The target is a polyhydroxyalkanoic acid system protein from unclassified Bacteroidota: MADVDITQPHAMSRANAKVAIERVAQDLEAQYGIPYHWDGDTLRFKGKGADGHLDVTDDAARLSIGLNFLLRNTVGADRIRREAEQMLEKHLAQEA

Our starting binder is a nanobody: EVQLVESGGGLVQAGGSLRLSCVASGISIDDSLIAWYRQPPGNERDWVATILGRLIYYADSVKGRFTVSRDNAKNTLYLQMNSLEPEDTATYYCWDHDREIWGQGTLVTVSS

Here is the predicted structure of the unmutated complex.
């Protein structure tokens, strides 16, 4: 069971959405050392204290994150959800 | 043997600054999930910051005033505490999540 589940709609092609998501993943790897890899249309990642995956469809990105005990009991899933939502919304932006 | 040793505590006036150190042995700071906690006199331990590699989260009460940094060559984690208030008076501990090991603590006293 995931601690964080987000569905972020997008209006891009699936290919363009994957490019946008990979830019985020590359930045996170460079800044924080979070490794990732693609498994078809699913991006899988494993960071310290958290792991998960992001499924890209033609109209949405679906993010699932599992947190370890430390993150759940210090930072909390709600804070991590808000941060992840903001990041996805920004990079998969619907025209405002 | 895995040990965490805190140091750098002392007496400081309100508005002042102090830097605490957490020196690890037997583990690599870079590979560890570490948190800073503090225990005010007569109270339970409170969370201060969580360190996940290069990701660092802070409790709301210290955000903007406290900063964590690290020196991998010295296997040391630092807590820079600025704009100290009397409410920051506590024994400060670092804690390793995976091994469930606490340091001995270092006392910080902030006077008015």
């Amino acid at each position: 069971m995931a601690d964080v589940d987000i569905t972020q709609p997008h209006a891009m092609s699936r290919a363009n959405a994957k490019v946008a998501i990979e830019r985020v993943a590359q930045d996170l790897e460079a800044q924080y050392g979070i490794p990732y890899h693609w498994d078809g249309d699913t991006l899988r990642f494993k960071g310290k204290g958290a792991d998960g995956h992001l499924d890209v469809t033609d109209d949405a990105a679906r993010l699932s994150i599992g947190l370890n005990f430390l993150l759940r009991n210090t930072v909390g899933a709600d804070r991590i959800r808000r941060e992840a939502e903001q990041m996805l919304e920004k990079h998969l932006a619907q025209e405002a | 043997e895995v040990q965490l040793v805190e140091s750098g505590g002392g007496l400081v006036q309100a508005g002042g600054s102090l830097r605490l150190s957490c020196v690890a042995s037997g583990i690599s700071i870079d590979d560890s999930l570490i948190a800073w906690y503090r225990q005010p006199p007569g109270n339970e331990r409170d969370w201060v910051a969580t360190i996940l590699g290069r990701l660092i989260y802070y409790a709301d009460s210290v955000k903007g005033r406290f900063t964590v940094s690290r020196d991998n060559a010295k296997n040391t984690l630092y807590l820079q505490m600025n704009s100290l208030e009397p409410e920051d008076t506590a024994t400060y501990y670092c804690w390793d999540h995976d091994r469930e090991i606490w340091g001995q603590g270092t006392l910080v006293t902030v006077s008015s």

The site combines a hydrophobic helical patch, target Leu70, Leu71 and Val75, with a region around target Tyr32 and Lys48. Numbering runs sequentially along each chain, not by an antibody scheme. Every structure here is modeled, so every binding effect is a prediction, not a measurement. Each mutant is made from, and compared with, the best design so far: the parent.

## Mutant 1

We begin in CDR2 with Leu52Tyr, replacing a leucine that rests against target Leu71. With this swap, the binder likely ranks far below the parent. No reliable pose emerges, so contacts cannot tell us why.

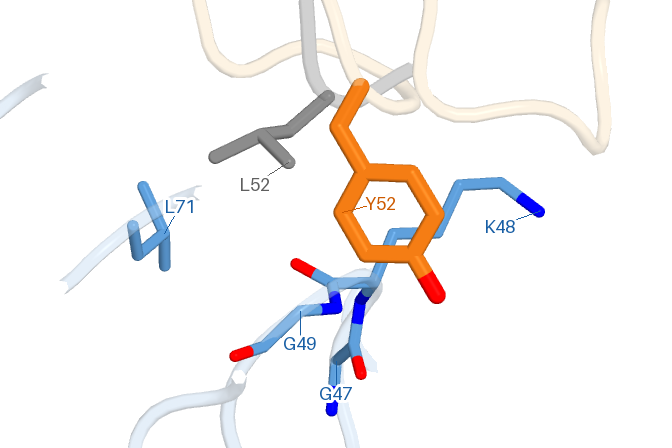
Leu52Tyr overlaid on the parent's pose near target Lys48 and Leu71, with the old side chain gray, the new orange and target residues blue. The close-ups each come from a single predicted structure, whose polar contacts are dashed; only those that persist from model to model count as bonds in the text.

## Mutant 2

Next comes Ile34Met/Leu52Tyr/His97Asp. Binder Ile34 has no steady contact, while Leu52 touches target Leu71 and His97 target Leu70. Predicted binding improves, and this becomes the parent.

Tyr52 meets target Tyr32, Lys48 and Leu71 and hydrogen-bonds to the lysine's backbone. Asp97 adds a hydrogen bond to target Asn68. Since the tyrosine fares badly alone, it apparently depends on one or both companion swaps.

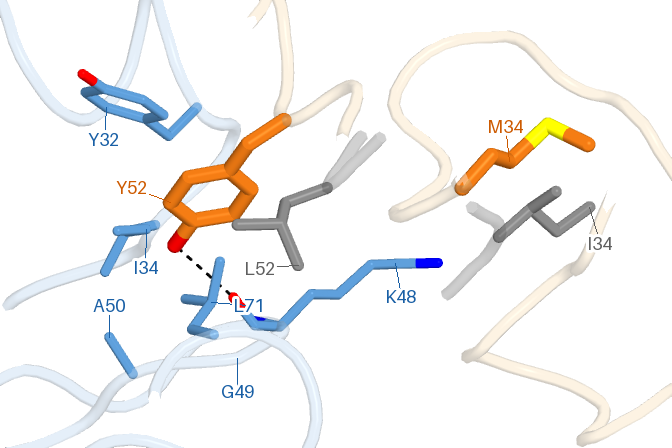
Leu52Tyr/Ile34Met, with target Tyr32, Lys48 and Leu71.

## Mutant 3

Consider Leu55Ile/Asp97Ile. Leu55 lies against target Tyr32, and Asp97 engages target Asn68 and Leu70. Relative to the parent, predicted affinity is sharply lowered, and the pose is uncertain. Isoleucine cannot make aspartate's hydrogen bond, though either swap could be responsible.

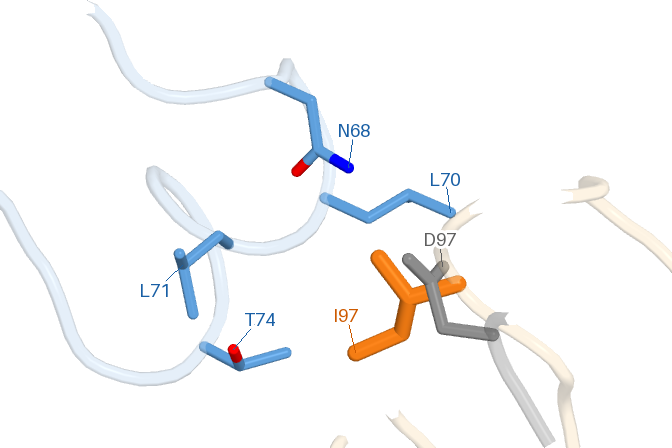
Asp97Ile beside target Asn68 and Leu70.

## Mutant 4

In Asp31Asn/Tyr52Leu, the outgoing aspartate grazes target Lys48, and the tyrosine bonds to that residue's backbone. With these swaps, the binder likely ranks below the parent. Asn31 picks up target Tyr32 and a backbone bond to Lys48, but Leu52 loses both its hydrogen bond and target Leu71, which may outweigh those gains.

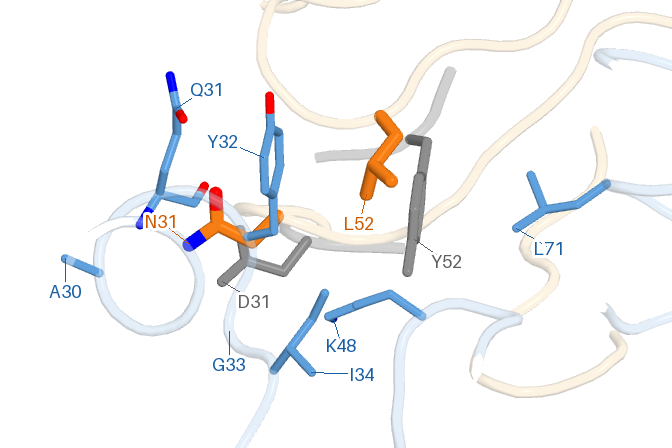
Asp31Asn/Tyr52Leu, with target Tyr32, Lys48 and Leu71.

## Mutant 5

Ala35Tyr/Trp95Val changes two residues facing target Leu70: the alanine brushes it, and the tryptophan presses against it. Predicted binding deteriorates greatly, leaving no dependable pose. Tyrosine may crowd the leucine, or valine may be too small to cover it.

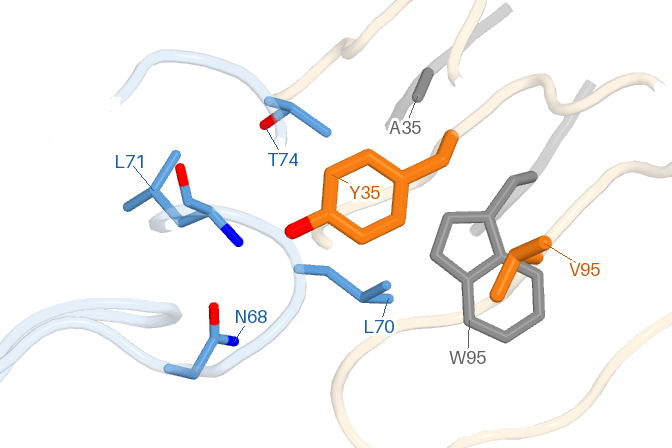
Ala35Tyr/Trp95Val around target Leu70.

## Mutant 6

Consider Arg54Lys, where the arginine only skims target Gln31. Expected affinity is neither raised nor lowered, so the parent stays. Lysine rests on that glutamine and bonds to it backbone to backbone, a link that needs no particular side chain.

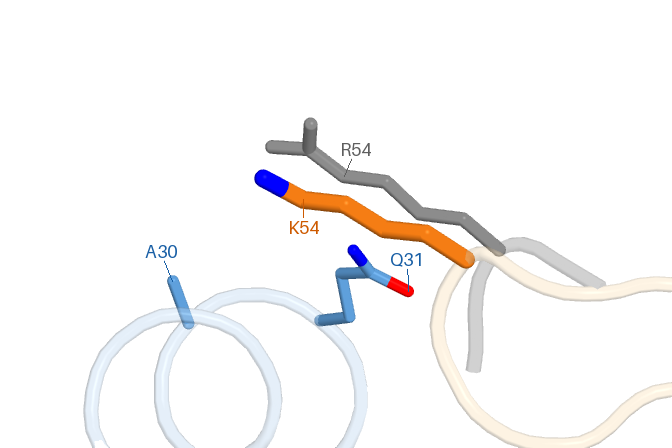
Arg54Lys beside target Ala30 and Gln31.

## Mutant 7

Leu55Gln puts an amide where leucine touches target Tyr32. With it, the binder likely ranks above the parent, and we carry it forward. Glutamine keeps the contact, and binder Tyr57 gains a hydrogen bond to the same target tyrosine. A polar neighbor may suit that pairing better.

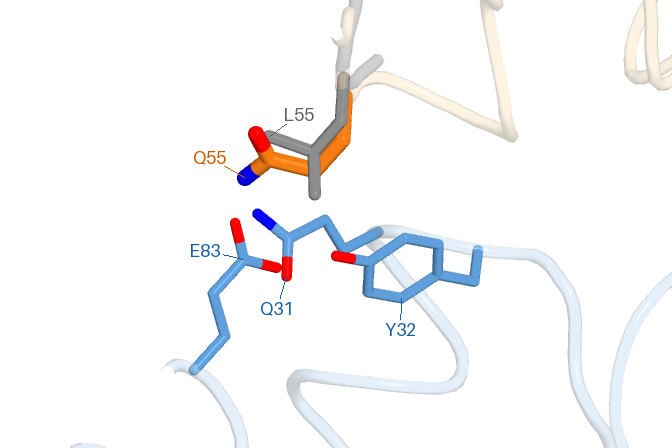
Leu55Gln, with target Gln31, Tyr32 and Glu83.

## Mutant 8

Now take Tyr52Met/Asp98Glu. Tyr52 contacts target Tyr32, Lys48, Gly49 and Leu71, while Asp98 forms a salt bridge with that lysine. Modeled binding remains comparable, and we keep the parent.

Glutamate preserves the bridge. Methionine gives up the bond to the lysine's backbone but touches target Tyr32, Ile34 and Leu71, so hydrophobic contact may compensate.

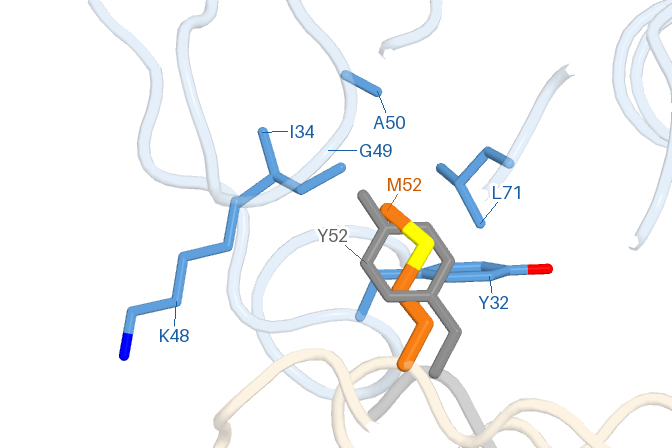
Tyr52Met among target Tyr32, Ile34 and Leu71.

## Mutant 9

Consider Leu33Arg/Tyr57Phe. Leu33 sits on target Leu70 and Leu71. Tyr57 lies along target Val75 and Arg79 and hydrogen-bonds to target Tyr32 and Glu83. Predicted affinity falls far below the parent's, with no trustworthy pose. Placing a charge against leucines could be costly, as could deleting the bonding hydroxyl.

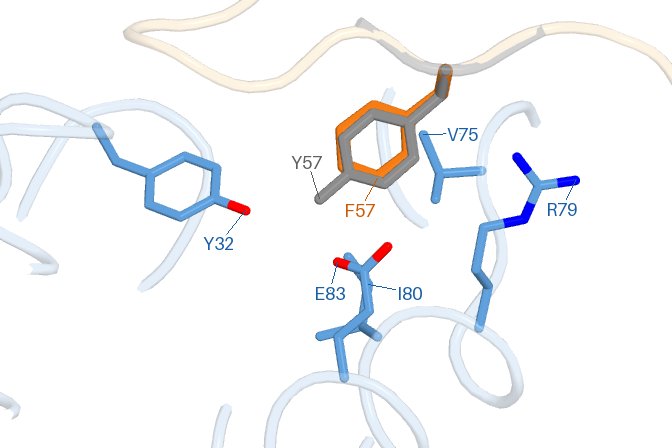
Tyr57Phe overlaid on the parent's pose near target Tyr32, Arg79 and Glu83.

## Mutant 10

In Thr50Leu/Arg99Asn, the threonine bonds to target Thr74 and touches target Val75, while the arginine has no lasting contact. With these swaps, the binder likely outranks the parent, and both stay.

Leu50 settles against target Leu70 and Leu71. Covering that greasy surface plausibly repays the lost hydrogen bond, although Asn99 may contribute indirectly.

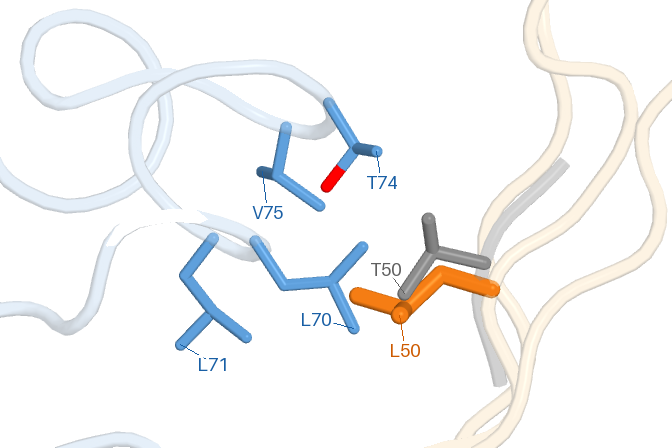
Thr50Leu, with target Leu70, Leu71, Thr74 and Val75.

## Mutant 11

Ser32Trp/Gly53Ile enlarges two small residues: the serine grazes target Lys48, the glycine target Gln31 and Tyr32. Computed binding deteriorates sharply. Neither newcomer makes firm contact, and hydrogen bonds vanish from Arg54 to target Gln31 and from Tyr57 to target Glu83. The bulk may displace the loops.

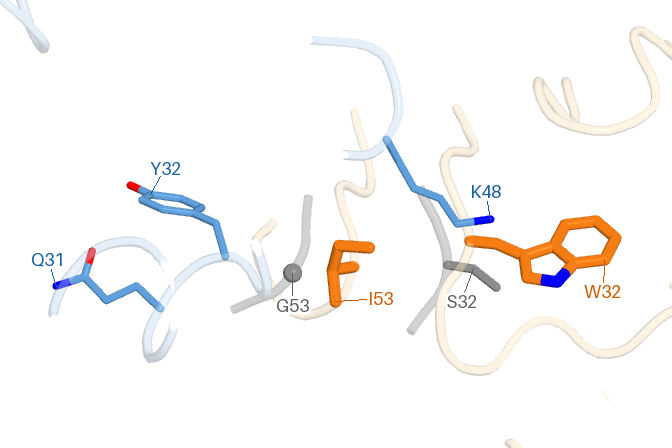
Ser32Trp/Gly53Ile near target Gln31, Tyr32 and Lys48.

## Mutant 12

Consider Arg54Asn. In this parent, the arginine bonds to the backbones of target Ala30 and Gln31 and leans on the latter. Predicted affinity is lowered. Asparagine keeps both bonds but loses the packing, and binder Leu33 slips off target Leu71. Since lysine is tolerated, length or positive charge may matter.

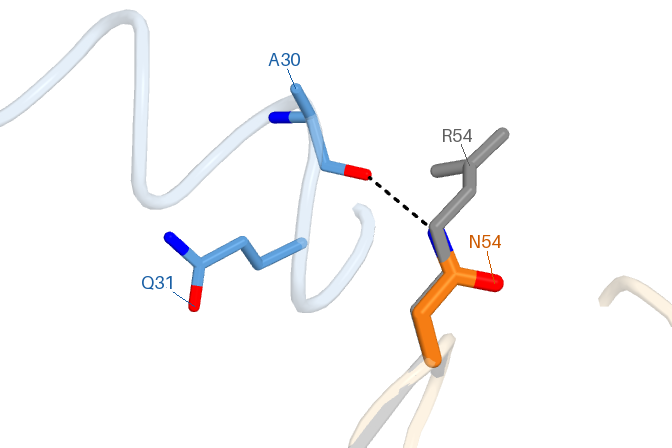
Arg54Asn beside target Ala30 and Gln31.

## Mutant 13

In Asp31Gln/Tyr52Trp, both outgoing residues hydrogen-bond to target Lys48, and the tyrosine also touches target Tyr32 and Leu71. With this pair, the binder likely ranks above the parent, and it takes over.

Trp52 retains the bond to the lysine's backbone and spreads across target Tyr32, Ile34, Gly49, Ala50 and Leu71. Binder Gln31 makes only glancing contact, so the larger ring is the likelier cause, though it is not tested alone.

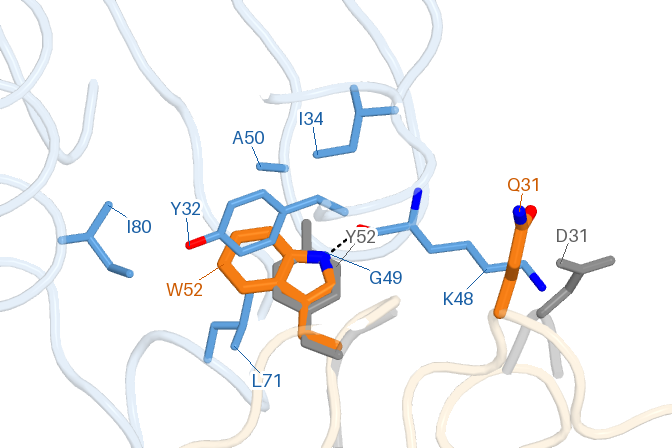
Asp31Gln/Tyr52Trp, with target Tyr32, Ile34, Lys48 and Leu71.

## Mutant 14

Trp52Leu/Gln55Leu replaces that broadly engaged ring and a glutamine that now bonds to target Gln31 and touches target Tyr32. Predicted binding deteriorates greatly. Leu52 reaches only target Tyr32 and Lys48, both positions lose their hydrogen bonds, and Tyr57 loses its bond to target Tyr32. Both swaps probably contribute.

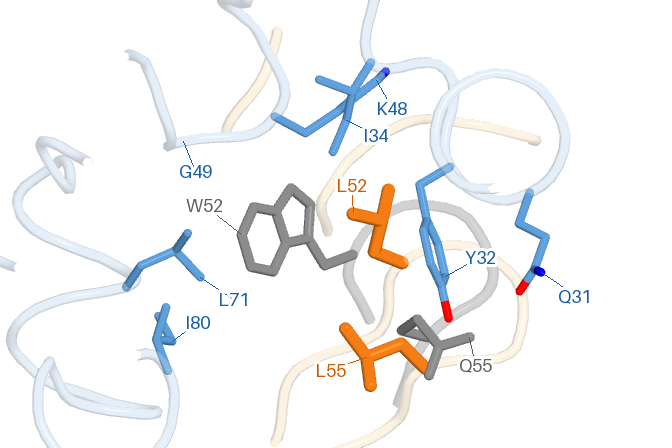
Trp52Leu/Gln55Leu, with target Gln31, Tyr32 and Lys48.

## Mutant 15

Consider Gln55Leu/Asp97Phe, at residues that hydrogen-bond to target Gln31 and Asn68, respectively. Relative to the parent, expected affinity is greatly lowered, and no convincing pose appears. Neither replacement can make those bonds, and phenylalanine may also be too bulky.

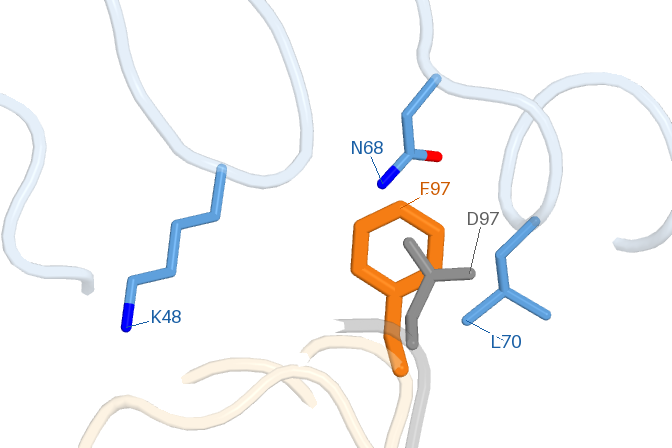
Asp97Phe near target Lys48, Asn68 and Leu70.

## Mutant 16

Trp52Val/Gln55Trp exchanges the ring spanning target Tyr32, Ile34 and Leu71, along with the amide bonded to target Gln31. With these swaps, the binder likely ranks far below the parent. Val52 touches only target Lys48. Trp55 reaches target Tyr32 and Ile34, but hydrogen bonds to target Gln31 and Tyr32 disappear. A ring at 55 apparently cannot stand in for one at 52.

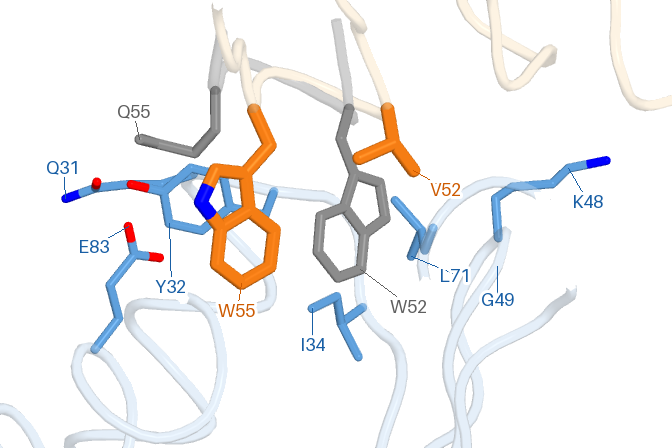
Trp52Val/Gln55Trp, with target Gln31, Tyr32, Ile34 and Lys48.

## Mutant 17

Asp97Asn neutralizes the residue that bonds to target Asn68 and touches target Leu70. Predicted binding deteriorates. Asparagine keeps the leucine contact but loses the bond, although binder Gln31 gains one to the backbone of target Gly33. With shape nearly unchanged, the carboxylate seems the better acceptor for the target's amide.

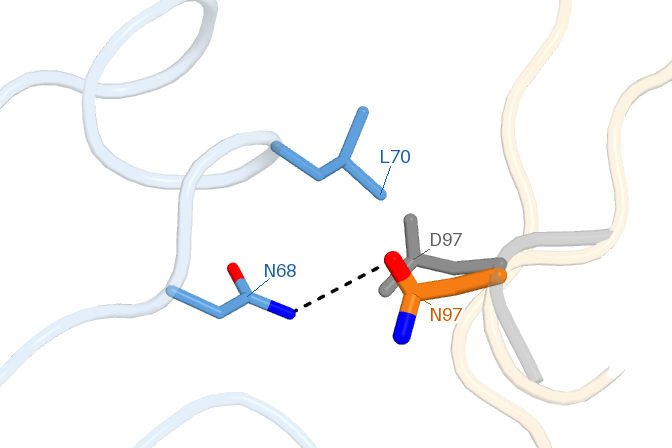
Asp97Asn beside target Asn68 and Leu70.

## What the predictions favor

Our best design is mutant 13, predicted to bind far better than the start, with a confidently modeled interface. It carries Asp31Gln/Ile34Met/Thr50Leu/Leu52Trp/Leu55Gln/His97Asp/Arg99Asn.

Here is its sequence: EVQLVESGGGLVQAGGSLRLSCVASGISIDQSLMAWYRQPPGNERDWVALIWGRQIYYADSVKGRFTVSRDNAKNTLYLQMNSLEPEDTATYYCWDDDNEIWGQGTLVTVSS

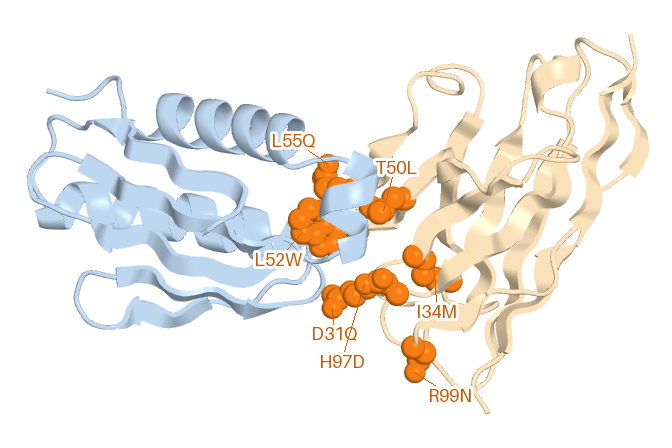
The final complex, with the target pale blue, the binder pale orange and side chains changed from the start as orange spheres.

So what does this target want? The predictions favor hydrophobic cover for its helical patch, from binder Leu33, Tyr37, Trp47, Leu50 and Trp95. At binder position 52 they favor a large side chain that reaches target Tyr32 and Leu71, with tryptophan in the best design, though the benefit of size depends on the accompanying residues.

Around that core, they favor specific polar partners: Gln55 for target Gln31, Tyr57 for target Tyr32 and Glu83, Asp97 for target Asn68, and an acid at 98 for target Lys48. A long, basic residue suits binder position 54.

They argue against shrinking binder residue 52 or giving up the carboxylate at 97. More tentatively, because these swaps come in pairs, they also discourage bulk at binder positions 32, 35 and 53, charge at 33, a small residue at 95 and loss of the hydroxyl at 57.